The target is a YkuD domain-containing protein.

Target sequence: MRQVTIIVTSFTLANAHIPSYPDSQNYQILYRVPLYRIYVEGRDAANNLVQEDFEAIRFGVHKSTSSQPMVVGMAQAQTHTLSWEDISTMPGNAWRVYDGFFIHEGPEYPLNGNFGSIGCVEICGVSEWDRFNKVIKDLTGVNNYNQISNSNLLTAEYEIATRPPLIQV

Starting minibinder sequence: RKYKIKSKDGLELTEEEVEKILDLAEKEGINFAFNMTVDGKLVDVEVEVDDDGIYNIYLHLLPSAFQ

All structures and binding outcomes here are computed predictions, and none has been measured.

What happens when Asn35Ala and Thr37Glu are made together in the binder's second strand? Asn35 rests against target Tyr21 and Ile118, while Thr37 has no steady partner.

Prediction: The calculation favors the pair, and this design becomes the incumbent, the best so far and the basis for the next change. Ala35 forms a backbone-to-backbone hydrogen bond with target Gly100. Glu37 makes a salt bridge with target Arg96, and its backbone bonds to target Asp99. Binder Lys20 and Met36 also gain contacts. The strand probably sits more snugly, though neither change can be credited alone.

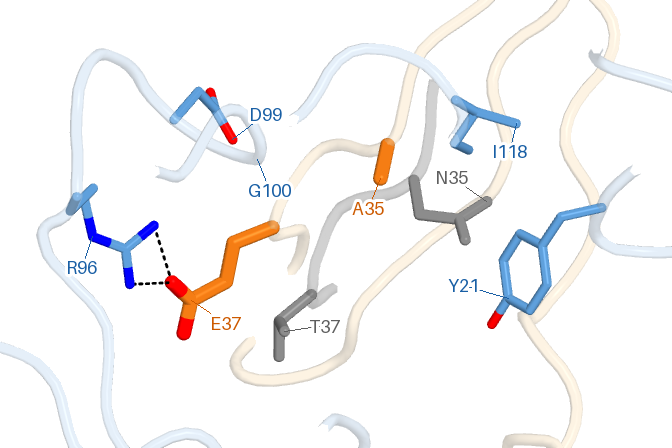
Asn35Ala and Thr37Glu, with old side chains in gray, new ones in orange, and target Tyr21, Arg96, Asp99, Gly100 and Ile118 in blue. Here and below, any dashes link polar atoms that lie close in one sampled model; the description keeps to bonds found in a majority of the models.

How does the binder fare with Phe32Val and Glu46Asn? Phe32, in the second strand, lies against target Gly73, Phe101 and Arg163. Glu46, in the third, touches target His62 and hydrogen-bonds to target Ser64.

Prediction: The variant is far inferior by the score, and the incumbent stays. No reliable bound arrangement emerges. Valine may leave a gap where the ring was, but the loss of the glutamate could also matter.

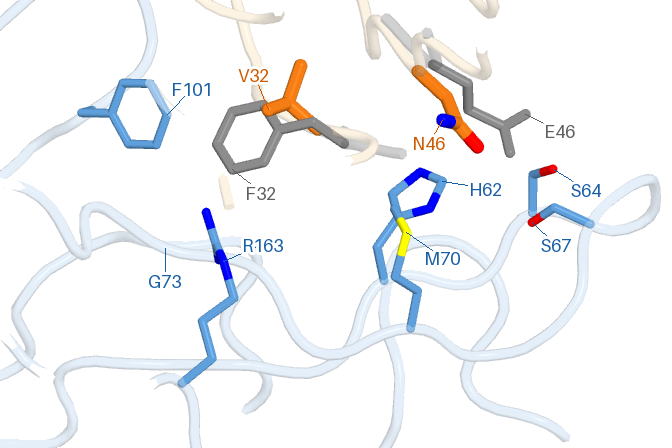
Phe32Val and Glu46Asn beside target His62, Ser64, Gly73, Phe101 and Arg163.

What does Glu28Asp do in the binder's first helix? Glu28 nestles against target Met74 and Gln76 and hydrogen-bonds to target Gln78 and the backbone of target Ala75 and Gln76. It also holds target Arg163 through a salt bridge and a bond from its own backbone.

Prediction: This step is strongly disfavored, and the binder cannot be placed with confidence. Aspartate keeps the charge but is one carbon shorter, which suggests that this network depends on reach.

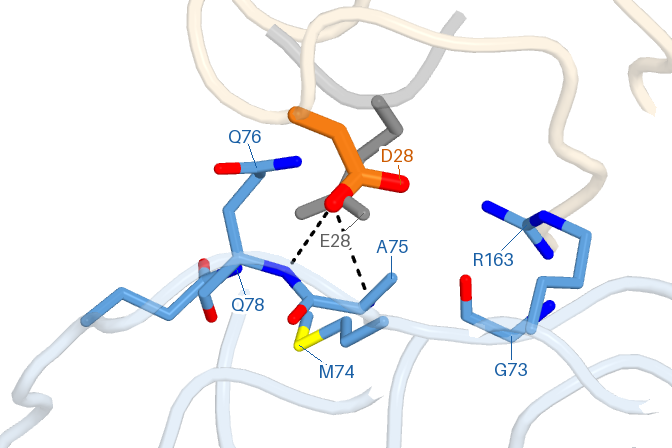
Glu28Asp among target Met74, Ala75, Gln76, Gln78 and Arg163.

What about Lys27Leu, next door in the same helix? Lys27 contacts target Gln76 and Gln78, with a hydrogen bond to the latter.

Prediction: The two designs are about level by the score, so the incumbent keeps its lysine. Leu27 still touches target Gln76 but gives up Gln78, implying that this hydrogen bond contributes little.

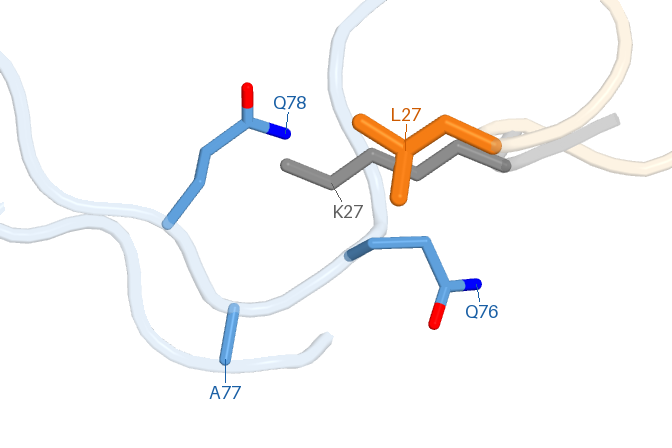
Lys27Leu near target Gln76, Ala77 and Gln78.

Where do Phe34Met and Phe66Ile lead? Phe34, in the binder's second strand, meets target Phe101, and Phe66, in its tail, meets target Tyr21.

Prediction: The calculation disfavors the pair, and neither change is kept. Met34 still reaches target Phe101, while Ile66 only grazes target Tyr21, Met90 and Pro91. The binder also loses hydrogen bonds to target Gln78 and Gly100 and contact with target Gly73. Removing either ring could be responsible.

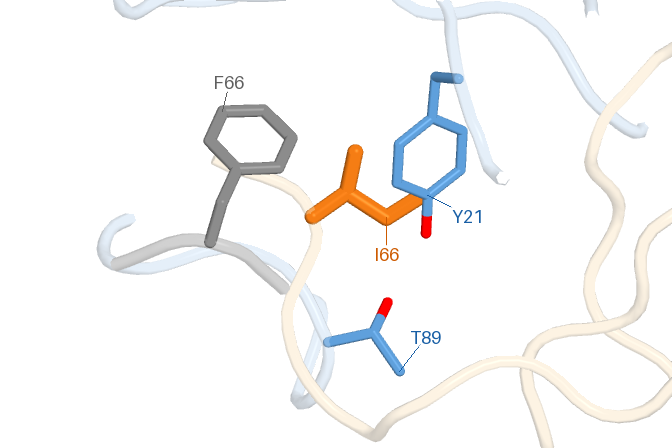
Phe66Ile with target Tyr21 and Thr89, the old binder overlaid on the new pose.

And what if Phe34Met is made alone, replacing just the binder ring that meets target Phe101?

Prediction: This too is inferior by the score and is set aside. Met34 keeps that contact and the tail picks up target Met90, but binder Lys27 loses its bond to target Gln78, and binder Phe32 leaves target Gly73. A flexible methionine seems a poorer partner for the target's ring than another aromatic ring.

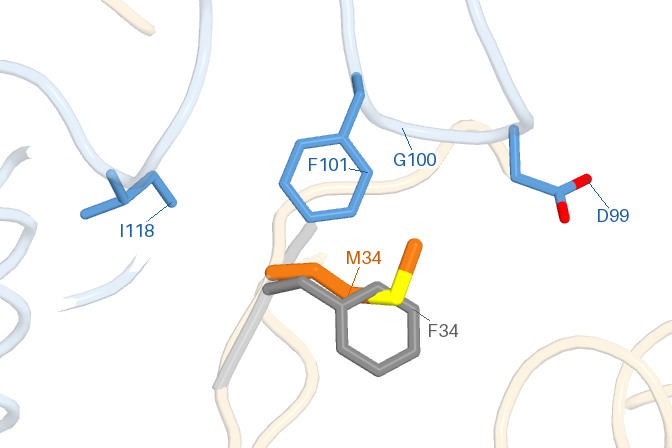
Phe34Met beside target Asp99, Gly100, Phe101 and Ile118.

How is Glu28Leu received, at the binder helix position that engages target Met74, Ala75, Gln76, Gln78 and Arg163?

Prediction: It is heavily disfavored by the calculation, which finds no trustworthy complex. Leucine offers bulk, but its side chain makes neither hydrogen bonds nor salt bridges, probably leaving the target's polar groups unsatisfied.

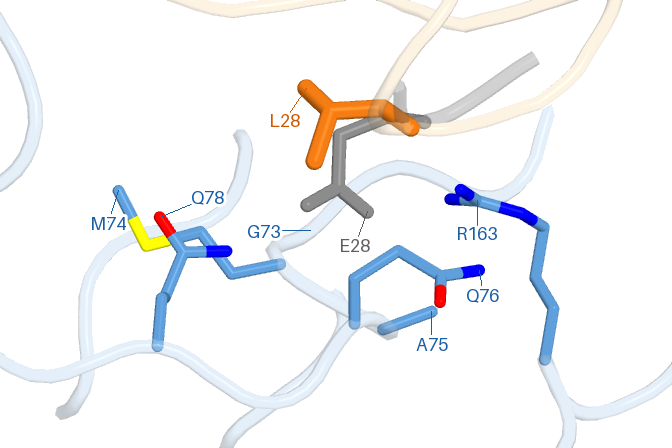
Glu28Leu with target Met74, Ala75, Gln76, Gln78 and Arg163.

What follows from Phe32Ala and Glu37Arg in the binder's second strand? Phe32 touches target Gly73, Phe101 and Arg163, while Glu37 pairs with target Arg96 and bonds through its backbone to target Asp99.

Prediction: By the score, this design is far inferior to the incumbent, and its placement is uncertain. Alanine removes a broad packing surface, and arginine puts a positive charge near target Arg96. Either could account for the result.

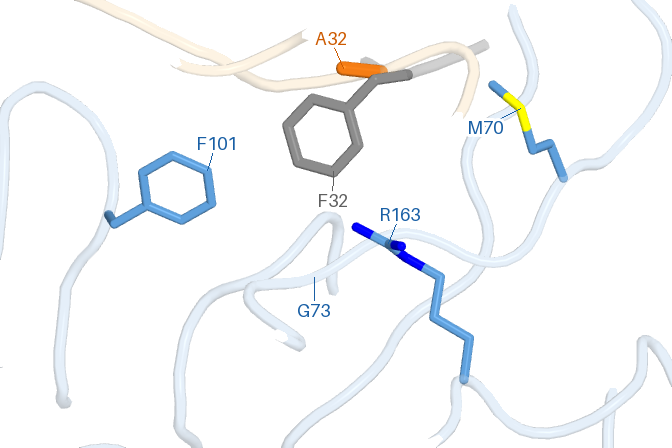
Phe32Ala overlaid on the earlier pose, with target Met70, Gly73, Phe101 and Arg163.

What is the effect of Met36Tyr? Met36, in the binder's second strand, leans on target Asp99.

Prediction: The change is disfavored, so methionine stays. Tyr36 still touches target Asp99, and binder Ala35 settles against target Gly100. However, binder Lys20 parts from target Tyr98, and binder Glu37 loses its backbone bond to target Asp99. The bulkier ring may nudge its neighbors out of position.

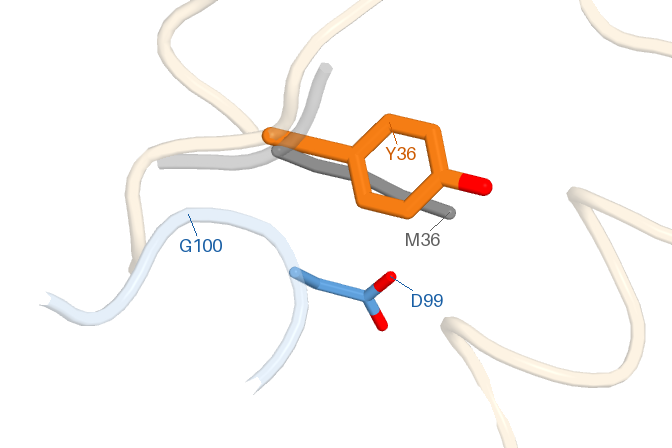
Met36Tyr next to target Asp99 and Gly100.

How does Phe34Arg turn out, where the binder's second strand presents a ring to target Phe101?

Prediction: The calculation strongly disfavors it and yields no convincing bound structure. Burying a charge against a nonpolar surface is usually costly. Together with the methionine result, this points to a preference for an aromatic ring.

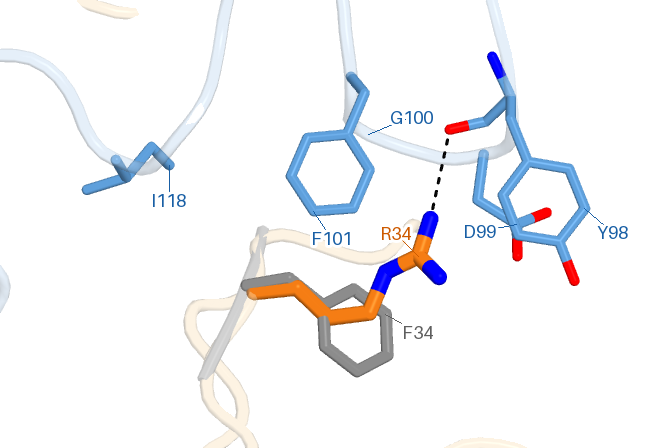
Phe34Arg near target Tyr98, Asp99, Gly100, Phe101 and Ile118.

What comes of Phe66Ile with Gln67Arg in the binder's tail? Phe66 contacts target Tyr21, and Gln67 contacts target Met90.

Prediction: The pair is superior by the score, and both changes enter the incumbent. Ile66 brushes target Met90 and His104, and Arg67 lies against target Met90. Binder Pro63 and Ser64 gain target Tyr21 and Thr89, respectively, while binder Lys27 lets go of target Gln78. The tail may have found a better seat, but neither change is tested alone.

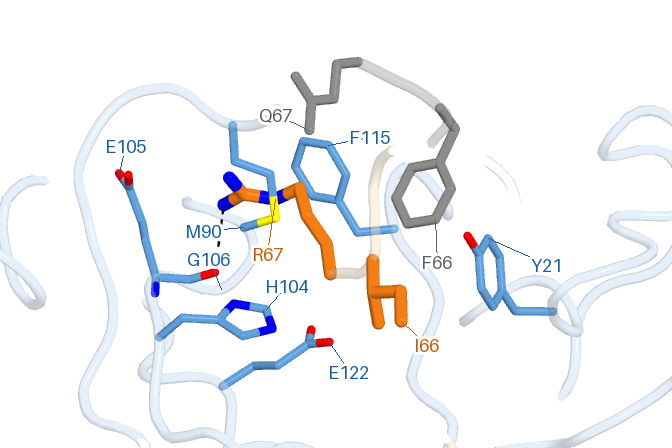
Phe66Ile and Gln67Arg with target Tyr21, Met90, His104 and Glu122, the old binder overlaid on the new pose.

What does Lys20Ala do in the binder's first helix? In the incumbent, Lys20 lies along target Tyr98 and forms a salt bridge with target Asp99.

Prediction: Alanine is far inferior by the score and is not kept. Its backbone bonds to target Tyr98, but the salt bridge is gone, and binder Met36 and Glu37 also lose their hold on target Asp99. Lysine's length and charge probably help organize this patch.

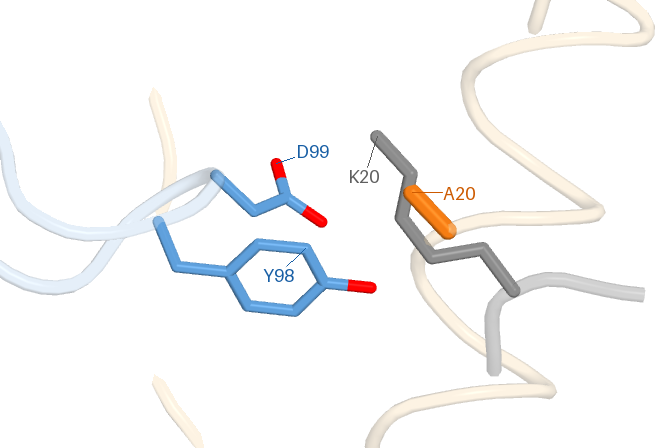
Lys20Ala beside target Tyr98 and Asp99.

How does the binder respond to Glu28Val? Its helix glutamate still bonds to target Ala75, Gln76, Gln78 and Arg163.

Prediction: This step is strongly disfavored, with no dependable placement on the target. Valine is short, nonpolar and ill-suited to helices. As with aspartate and leucine, disruption of the polar network is the likely cause.

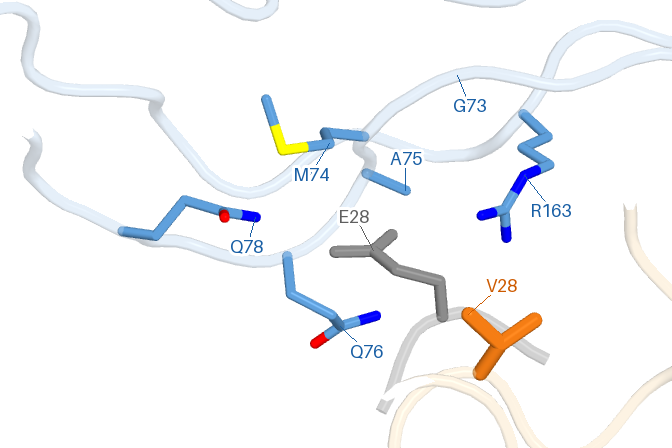
Glu28Val overlaid on the earlier pose, with target Met74, Gln76, Gln78 and Arg163.

What happens with Leu24Phe, one turn away in that helix? Leu24 currently touches target Phe101.

Prediction: Phenylalanine is favored by the calculation and is carried forward. It spans target Met74, Tyr98 and Phe101, while binder Lys20 and Ala35 add packing against target Asp99 and Gly100, respectively. The larger ring appears to fill this hydrophobic patch more completely.

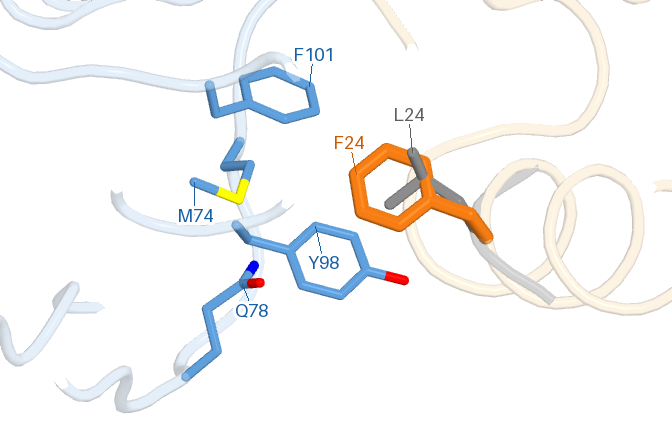
Leu24Phe among target Met74, Gln78, Tyr98 and Phe101.

What about Asn31Pro, in the loop before the binder's second strand? Asn31 makes only glancing contact with target Met70.

Prediction: Superior by the score, this design becomes the incumbent. Pro31 sits against target Met70, although binder Met36 slips off target Asp99. Proline's compact nonpolar ring suits methionine, and its restricted backbone may steady the loop.

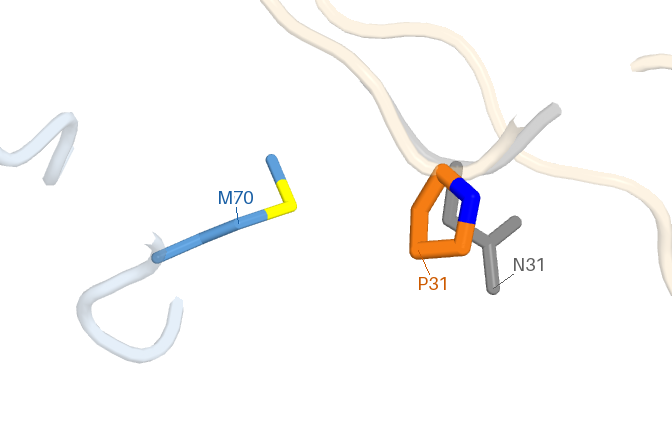
Asn31Pro next to target Met70.

Where do Ala33Lys and Glu37Pro take the design? In the binder's second strand, Ala33 touches target His62, and Glu37 bonds to target Arg96 and Asp99.

Prediction: The pair is heavily disfavored and is dropped. The modelled complex is unreliable. Lysine may crowd target His62, while proline removes both a charge and a backbone hydrogen-bond donor, and these effects cannot be separated.

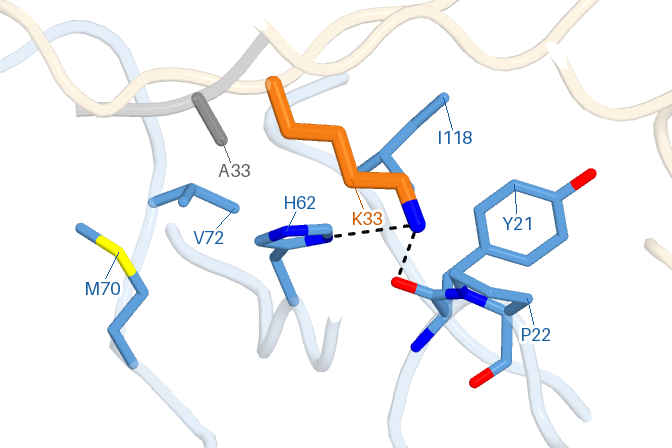
Ala33Lys with target Tyr21, Pro22, His62, Met70 and Val72.

How does Pro31Trp compare, at the binder loop position resting on target Met70?

Prediction: Tryptophan is far inferior by the score, so proline remains. Trp31 still meets target Met70, and binder Met36 regains target Asp99, so the contacts do not explain the result. Lost loop rigidity is one possibility.

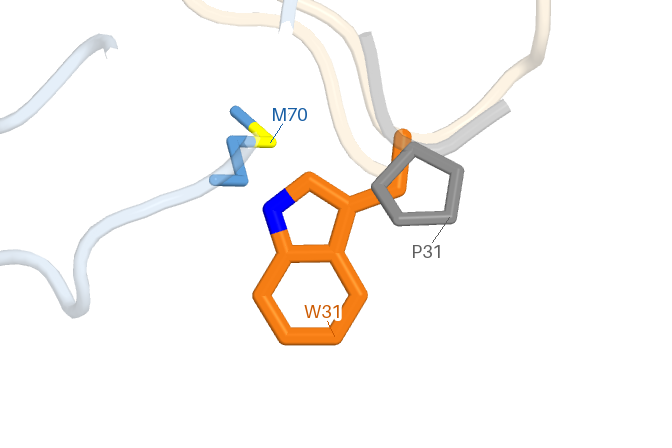
Pro31Trp beside target Met70.

What results from Glu28Gln with Ala33Arg? Binder Glu28 links the helix to target Met74, Ala75, Gln76, Gln78 and Arg163, while binder Ala33, on the strand, touches target His62.

Prediction: The calculation strongly disfavors the pair, and the incumbent stands. Gln28 retains only its backbone bond to target Arg163. Arg33 hydrogen-bonds to target His62, Ser67 and Gln68 and touches target Met70, but contacts elsewhere with target Pro22, Val72 and Gln76 disappear. Losing the glutamate's network is a plausible cause, though arginine's bulk may contribute.

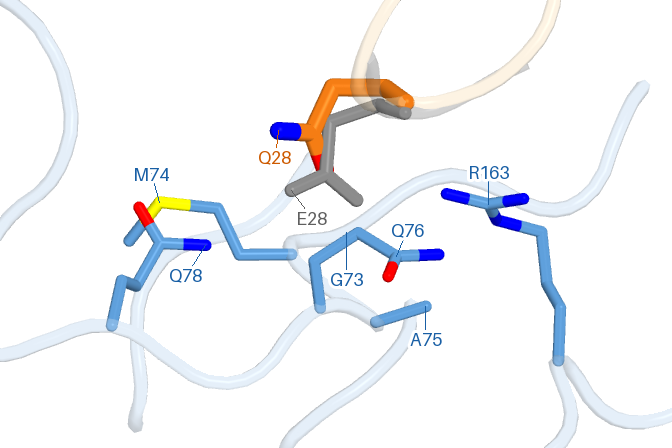
Glu28Gln among target Met74, Ala75, Gln76, Gln78 and Arg163.

The best design overall carries Leu24Phe, Asn31Pro, Asn35Ala, Thr37Glu, Phe66Ile and Gln67Arg. It is far superior to the start by the score, and its interface is predicted with confidence.

Final sequence: RKYKIKSKDGLELTEEEVEKILDFAEKEGIPFAFAMEVDGKLVDVEVEVDDDGIYNIYLHLLPSAIR

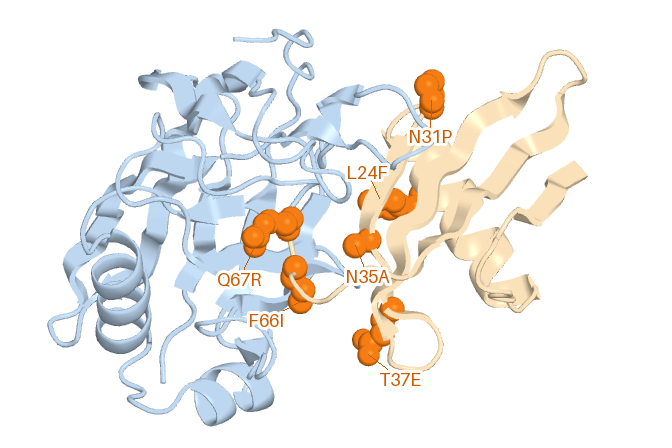
The final complex, with the target pale blue, the binder pale orange and side chains that differ from the start as orange spheres.

Against this target, the predictions favor a binder with an aromatic cluster flanked by well-placed charges. Binder Phe24, Phe32 and Phe34 gather around target Phe101. Binder Glu28 appears to need both length and negative charge to engage target Arg163 and the stretch from target Met74 to Gln78. Binder Lys20 and Glu37 complement target Asp99 and Arg96, respectively.

The predictions also favor proline at binder position 31, and the best design has small residues at 33 and 35, though these were changed only in pairs. Its tail ends with Ile66 against target Ile87 and Phe102, and with the backbone of Arg67 bonded to target Ser117 through Cys120. Tail contacts shift between designs, so they are a less certain guide.

The calculations argue against replacing binder Glu28, trimming Lys20, giving up the ring at 34, or putting large aromatics at 31 or 36. On the weaker evidence of paired changes, they also discourage smaller residues at 32, long positive ones at 33, and arginine or proline at 37.